The strand surface of the YolD-like protein poses a mixed chemical problem. Aromatic rings and leucines lie beside acidic side chains, so a binder has to cover greasy patches while leaving nearby charges with either water or a partner. Here a 72-residue minibinder with two helices takes on that surface. All structures and outcomes are computed rather than measured, so read every effect on binding as a prediction.

Target sequence: MENQSWGTPKIEGRGMVKWQPFASLPEQFIGISEMINDLNKVPKPIVSEDMWEQIERGLIHSMQTHEEILISYYRDGLIHDMYINVQHIEPMLKTIYCTDAFGLNTEFKFDELINMY

Starting binder: HEEEEEEEIEEEIRRLLEKFKKNVERFARRYERKLARASSPEEERNIILLFINQLINYGERAINRLLEIASQ

Folding the sequences together gives this model.
């Protein structure tokens, strides 16, 4: 990885934006995330049948109405929150396919979901 | 002319930064409410650390989106 000056990025070439890489940022995110994970790990919460039915209805509602919802999910020993738009629910794979607040694709297994708001 | 393409990319980046700001603000309000209801210093610490982790995750996702825009 190349460490570059922190100057303003310059646009070069036709039809493409060239960015100076922030070479240390990805490494910083990984290291900090791992430290937080190690400090705050919790057991996986138990999701009741009643809670799962509420989550399922909310997922279907989001998919049908294109409304953004806030979910909580358990991954890597931690509880996370994310605003998502549900694009597709695949029961055979027990997976929901979503986009995040930035439009990036993401997915969750049913057993990762612990709450919906 | 290439100036029009640069303006479109800059507008996409501006929109991305506004989405990032709004996301940070809505998570900050949520975690502020959680902190107001915390009953112990350990709970306060855990809430703060989870908020920091949330900011890191959204920063990573925003950077990934920025790289997609830059590769157009």

Each variant is made from, and compared with, the best design so far, called the template.

## Positions 5 and 6

Q: What happens when the binder's first helix takes Glu5 to Gln and Glu6 to Lys?

A: The modelled interface is essentially unchanged, and the starting design remains the template. Neither position keeps a contact with the target before or after, which probably explains why the shift toward positive charge matters so little.

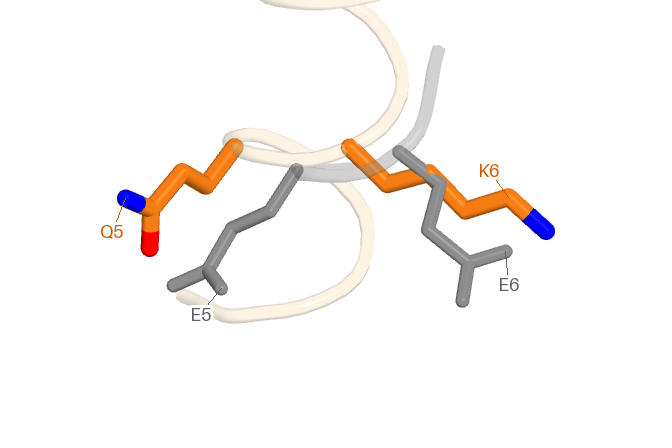
Glu5 to Gln and Glu6 to Lys, with the old binder laid onto the new pose, old side chains gray and new ones orange; target residues, blue in close-ups, are too distant to draw here. Only one of the repeated predictions is pictured each time, with dashes for its possible hydrogen bonds; the description keeps to bonds found in a majority of the models.

## Positions 13 and 16

Q: How do Ile13 to Val and Leu16 to Glu fare in the first helix?

A: The calculation disfavors the pair, so it is dropped. Ile13 has no regular partner on the target, but Leu16 rests against target Phe102, and the variant cannot be placed reliably. A carboxylate is a poor match for an aromatic face, making Glu16 the likelier cause.

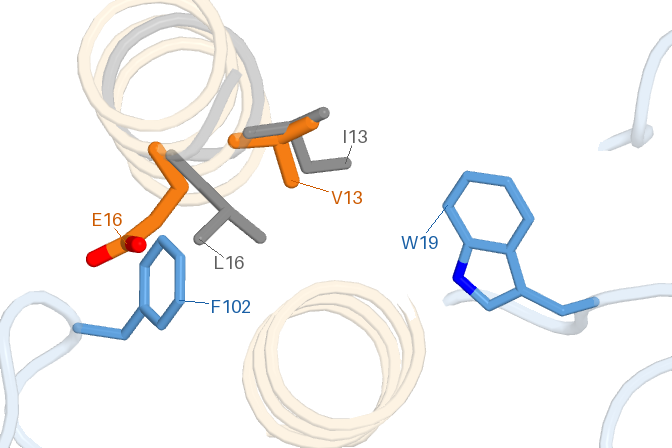
Leu16 to Glu and Ile13 to Val, laid onto the template's pose, with target Trp19 and Phe102.

## Positions 27 and 54

Q: What comes of Phe27 to Trp in the first helix with Gln54 to Tyr in the second?

A: The modelled interface deteriorates, and the template stays. Phe27 lies against target Asp81 and Tyr83, while Gln54 hydrogen-bonds to the backbone of that same aspartate. With the larger side chains, no convincing bound arrangement emerges. They may crowd the strand, though their separate effects are unknown.

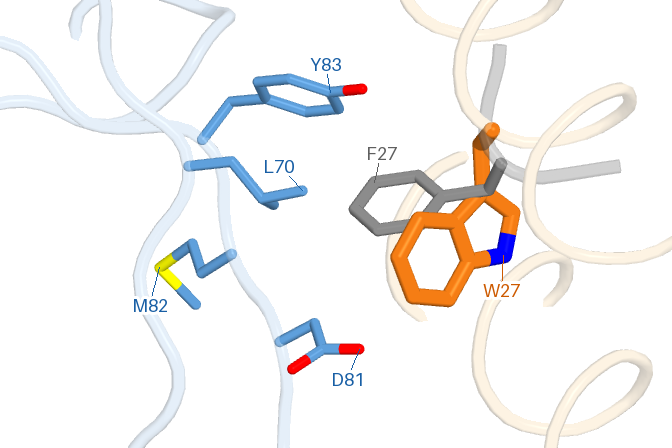
Phe27 to Trp, with target Leu70, Asp81, Met82 and Tyr83.

## Positions 13 and 19

Q: What if Ile13 to Val is paired with Lys19 to Asn, also in the first helix?

A: The calculation has no real preference, and neither change is kept. Lys19 leans on target Phe102, whereas Asn19 hydrogen-bonds to the backbone of target Ala101, apparently an even trade. Position 13 stays out of contact. Since valine is tolerated here, suspicion about the earlier pair falls more firmly on Glu16.

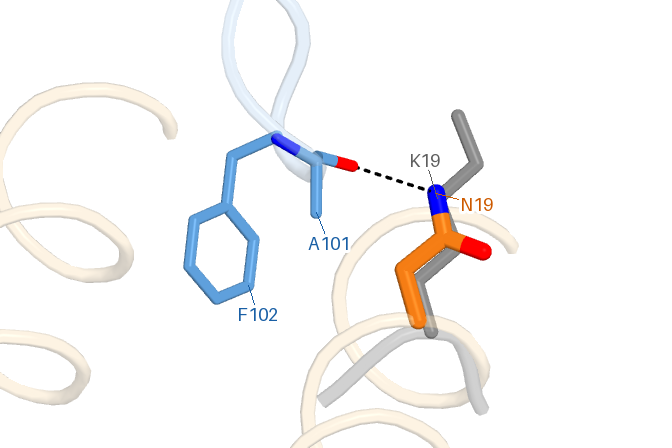
Lys19 to Asn beside target Ala101 and Phe102.

## Position 49

Q: How does the design respond to Leu49 to Ile in the second helix?

A: It comes out about level, leaving the template in place. Both isomers only graze target Ile36 and Asn40, although the binder shifts its position. So light a contact probably cares little where the side chain branches.

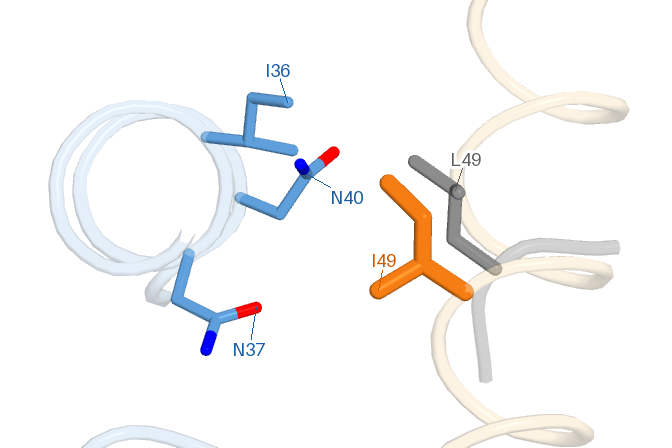
Leu49 to Ile, with target Ile36, Asn37 and Asn40.

## Position 2

Q: What does Glu2 to Asp do at the start of the first helix?

A: It is neither favored nor disfavored, and is not carried forward. The side chain shortens and keeps its charge, and neither version holds on to the target.

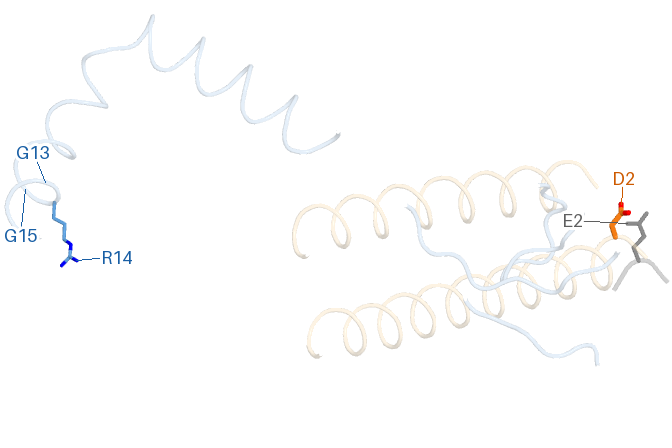
Glu2 to Asp, with target Gly13, Arg14 and Gly15.

## Position 71

Q: And Ser71 to Gln, at the end of the second helix?

A: The modelled interface holds steady, as does the template. Glutamine reaches farther than serine, but neither finds a lasting partner on the target.

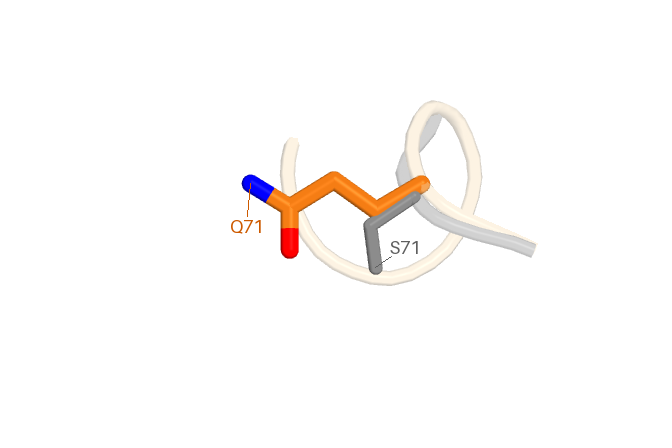
Ser71 to Gln, with the old binder laid onto the new pose and no target residue near enough to draw.

## Positions 26 and 30

Q: What follows from Arg26 to Phe and Arg30 to Lys in the first helix?

A: This variant is disfavored by the calculation and set aside. In the template, Arg26 forms a salt bridge with target Glu68 and lies along Tyr83, while Arg30 pairs with target Asp81 and touches Leu70. The variant has no dependable placement. Phenylalanine cannot form a salt bridge, and lysine lacks arginine's broad hydrogen-bonding tip, so either change could contribute.

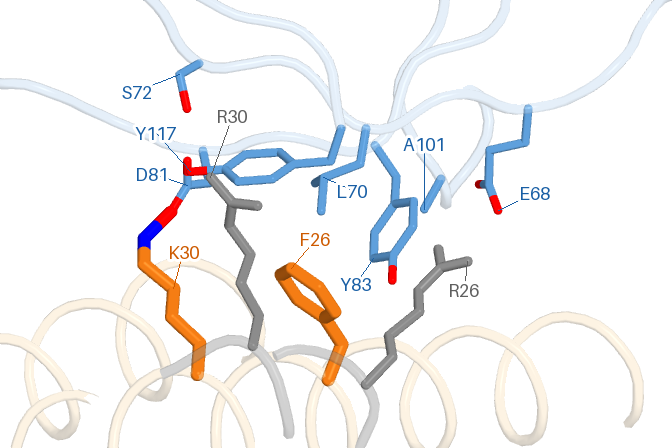
Arg26 to Phe and Arg30 to Lys, with target residues including Glu68, Leu70, Asp81 and Tyr83.

## Position 60

Q: What is the effect of Glu60 to Gln in the second helix?

A: The computed result is much the same, so the template keeps its glutamate. Neither the acid nor the amide engages the target consistently, suggesting that this charge has little role in the interface.

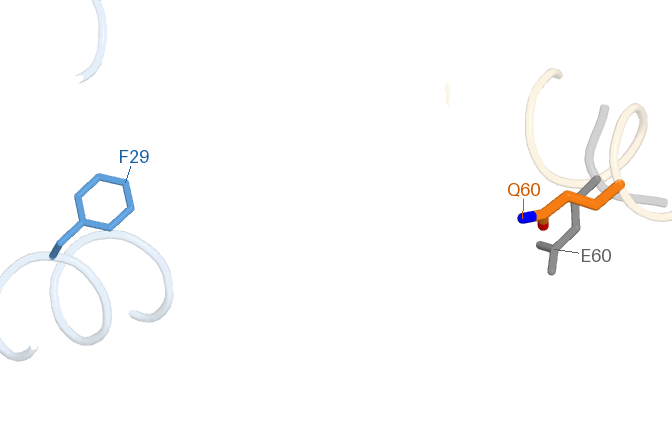
Glu60 to Gln near target Phe29.

## Positions 5 and 26

Q: Where do Glu5 to Ala and Arg26 to Glu, both in the first helix, leave the design?

A: The modelled interface deteriorates, and both changes are discarded. Glu5 has no stable target contact to lose, but Arg26 meets target Glu68 and Tyr83. The variant's position on the target is uncertain, plausibly because an acid would now face another acid. Both variants that replace Arg26 lose ground, though neither changes it alone.

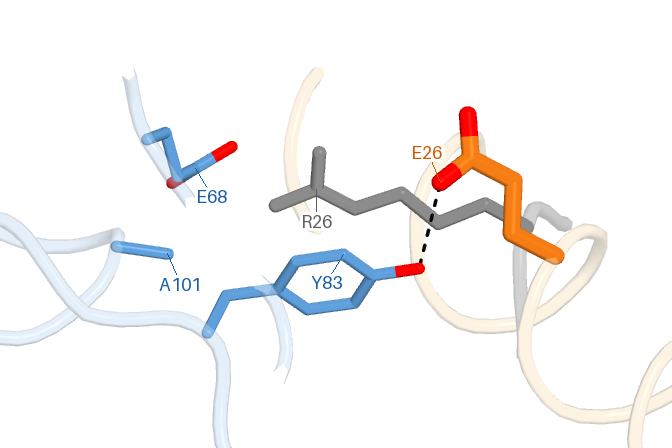
Arg26 to Glu, with target Glu68, Tyr83 and Ala101.

## Positions 53 and 68

Q: What about Asn53 to Pro and Glu68 to Ser in the binder's second helix?

A: The calculation disfavors them, and the template stands. Asn53 sits against target Ile36, and the binder's Glu68 just brushes target Leu104. The variant yields no trustworthy complex. Proline is the natural suspect, since it lacks the backbone NH needed for hydrogen bonding in the middle of a helix.

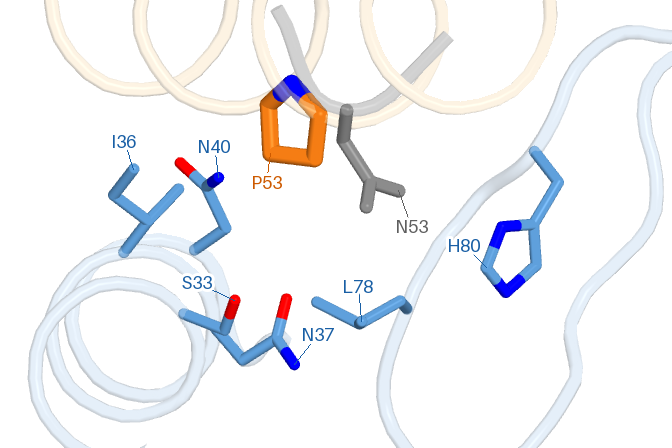
Asn53 to Pro, with target residues including Ile36, Asn37, Leu78 and His80.

## Glutamate at position 54

Q: How does Gln54 to Glu play out in the second helix?

A: The modelled interface is about as good as before, and the change is not adopted. The binder shifts, and the hydrogen bond to the backbone of target Asp81 gives way to one with target His80. Glutamate's charged side chain can only accept hydrogen bonds, which may explain the switch of partner.

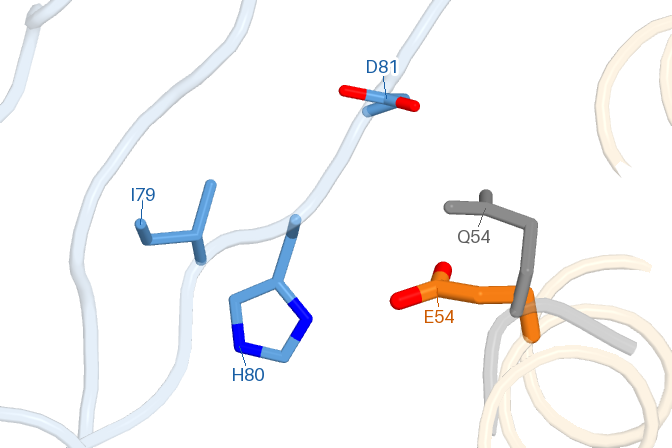
Gln54 to Glu beside target Ile79, His80 and Asp81.

## Position 53

Q: What does the calculation make of Asn53 to Ala in the second helix?

A: It is largely indifferent, so Asn53 stays. Alanine gives up the contact with target Ile36 at no evident cost. The earlier setback therefore seems more likely to reflect proline's effect on the helix than the loss of asparagine.

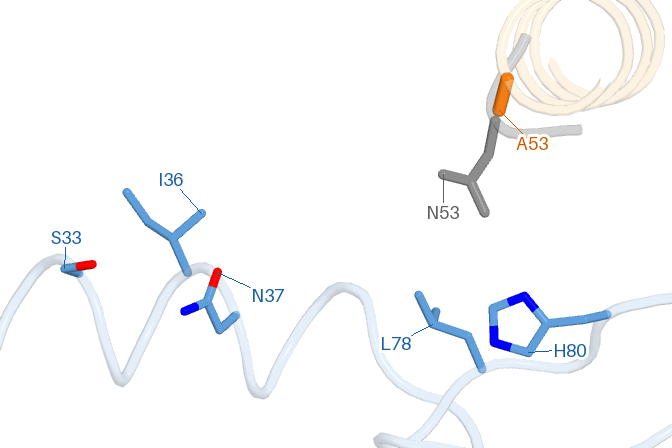
Asn53 to Ala, with target Ser33, Ile36, Asn37, Leu78 and His80.

## Positions 45 and 60

Q: What happens with Arg45 to Trp and Glu60 to Leu in the second helix?

A: The calculation puts the variant roughly level with the template, which is retained. Arg45's faint contact with target Leu39 disappears, while the previously unengaged position 60 now nestles against target Pro26, Phe29 and Ile30. Elsewhere, binder Glu10 gains a salt bridge to target Lys18, binder Asn53 a hydrogen bond to target Asn37, and binder Ile63 a contact with target Leu25. The contacts do not explain why this broader footprint brings no predicted gain.

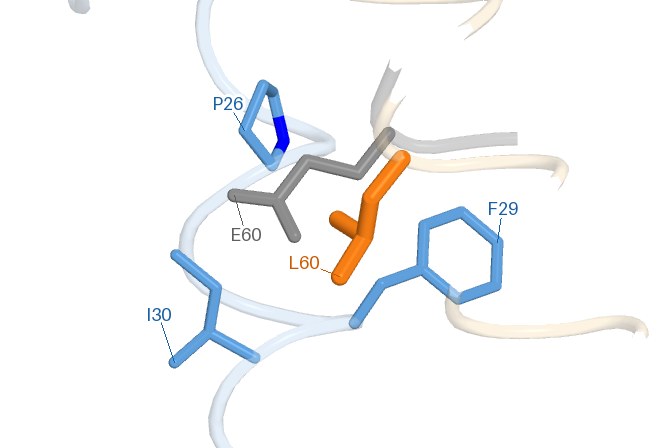
Glu60 to Leu, with target Pro26, Phe29 and Ile30.

## Serine at position 54

Q: How does Gln54 to Ser fare in the second helix?

A: The modelled interface improves, and this variant becomes the template. Serine keeps the hydrogen bond to the backbone of target Asp81 and also fits against that residue, although binder Lys34 loses its salt bridge to it. A short polar side chain may let the helix sit more snugly on the strand. That would fit the neutral result with the longer glutamate and the setback in the variant carrying bulky tyrosine.

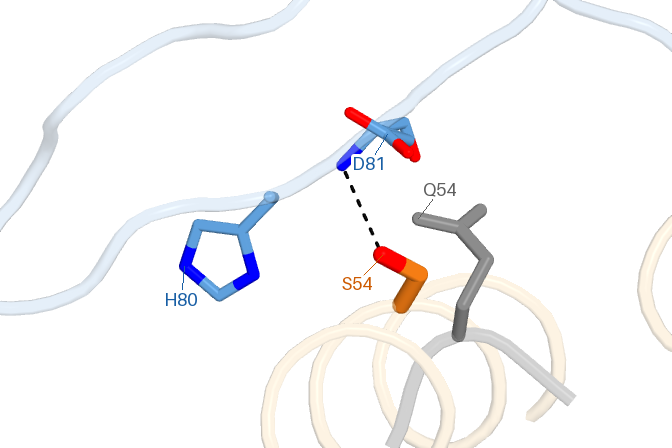
Gln54 to Ser beside target His80 and Asp81.

## Positions 58 and 63

Q: With Ser54 in place, what do Tyr58 to Leu and Ile63 to Met do in the second helix?

A: The calculation favors them by a wide margin, and both join the template. In the Ser54 design, Tyr58 touches target Met82, Tyr83 and Phe102 and hydrogen-bonds to the Tyr83 backbone. Leu58 retains only the Phe102 contact, and position 63 has no persistent target partner in either form.

Lost contacts hardly explain so large a gain. Leucine may fit more easily beside the target's ring, or methionine may help the binder's own packing, but neither is tested alone.

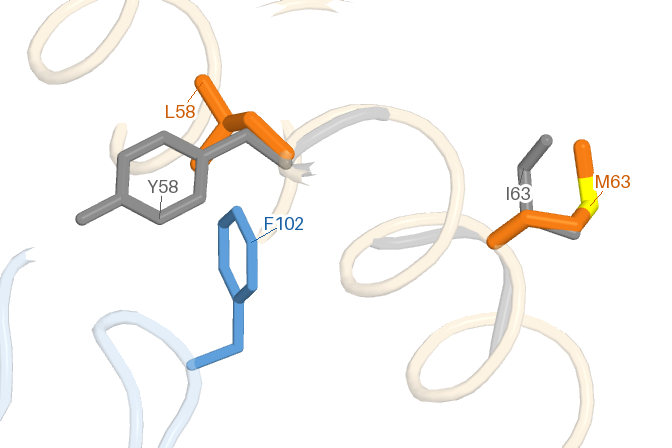
Tyr58 to Leu and Ile63 to Met, with target Phe102 and the old binder laid onto the new pose.

## Positions 56 and 57

Q: What comes of Ile56 to Thr and Asn57 to Val, neighbors in the second helix?

A: The modelled interface improves, and both changes are kept. Ile56 touches target Phe29 and Ile32 in the starting design but has no sustained contact in the current template, and neither does Thr56. At position 57, a hydrogen bond to target Tyr73 is replaced by packing against target His80. Valine may be easier to bury there than an amide, although the credit belongs to the pair.

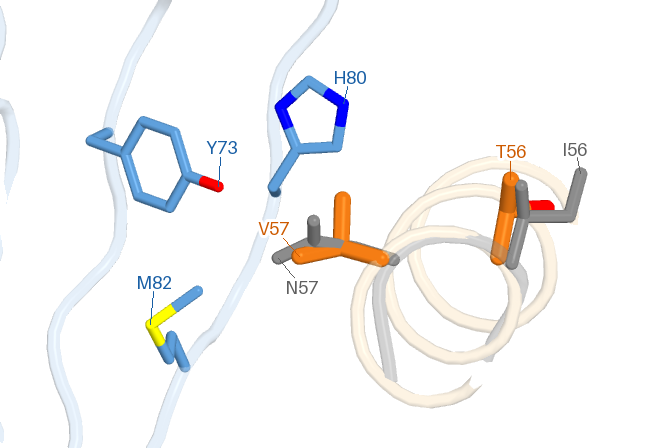
Asn57 to Val and Ile56 to Thr, with target Tyr73, His80 and Met82 and the old binder laid onto the new pose.

## The resulting design

The best design carries Gln54 to Ser, Ile56 to Thr, Asn57 to Val, Tyr58 to Leu and Ile63 to Met. The calculation strongly favors it over the start, and its interface is predicted with confidence.

Final binder: HEEEEEEEIEEEIRRLLEKFKKNVERFARRYERKLARASSPEEERNIILLFINSLTVLGERAMNRLLEIASQ

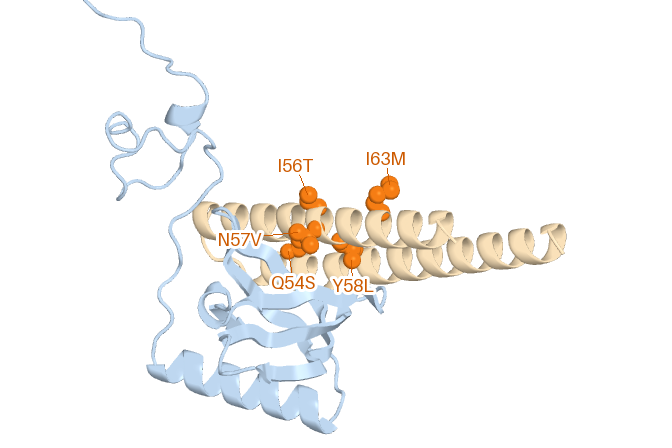
The whole final complex, with the target pale blue, the binder pale orange and side chains that differ from the start as orange spheres.

## What this target wants

The predictions favor a nonpolar pocket around target Phe102. Binder Leu16, Phe20, Leu58 and Ala62 supply it, joined by the long side chains of Lys19, Arg61 and Arg65. Arginine appears well suited where acids adjoin greasy surface, because it can pair and pack at once. Binder Arg26, Arg30 and Arg61 form salt bridges with target Glu68, Asp81 and Asp100, respectively, while lying against nearby hydrophobic or aromatic residues.

Along the target strand from Leu78 to Tyr83, the favored design places small, polar Ser54 at the backbone and compact, nonpolar Val57 against target His80. Binder Phe27 and Leu50 add packing, and Tyr31 and Asn53 add hydrogen bonds. Several of these positions are never varied, so their roles rest on the modelled structure alone.

The calculations argue against an acid at binder position 16, replacing Arg26, enlarging positions 27 and 54 together, and proline in mid-helix, though each warning comes from paired changes. Changes confined to the binder's ends make little difference, and extra contacts need not help. What the predictions seem to favor is a close chemical fit along the strand and around target Phe102.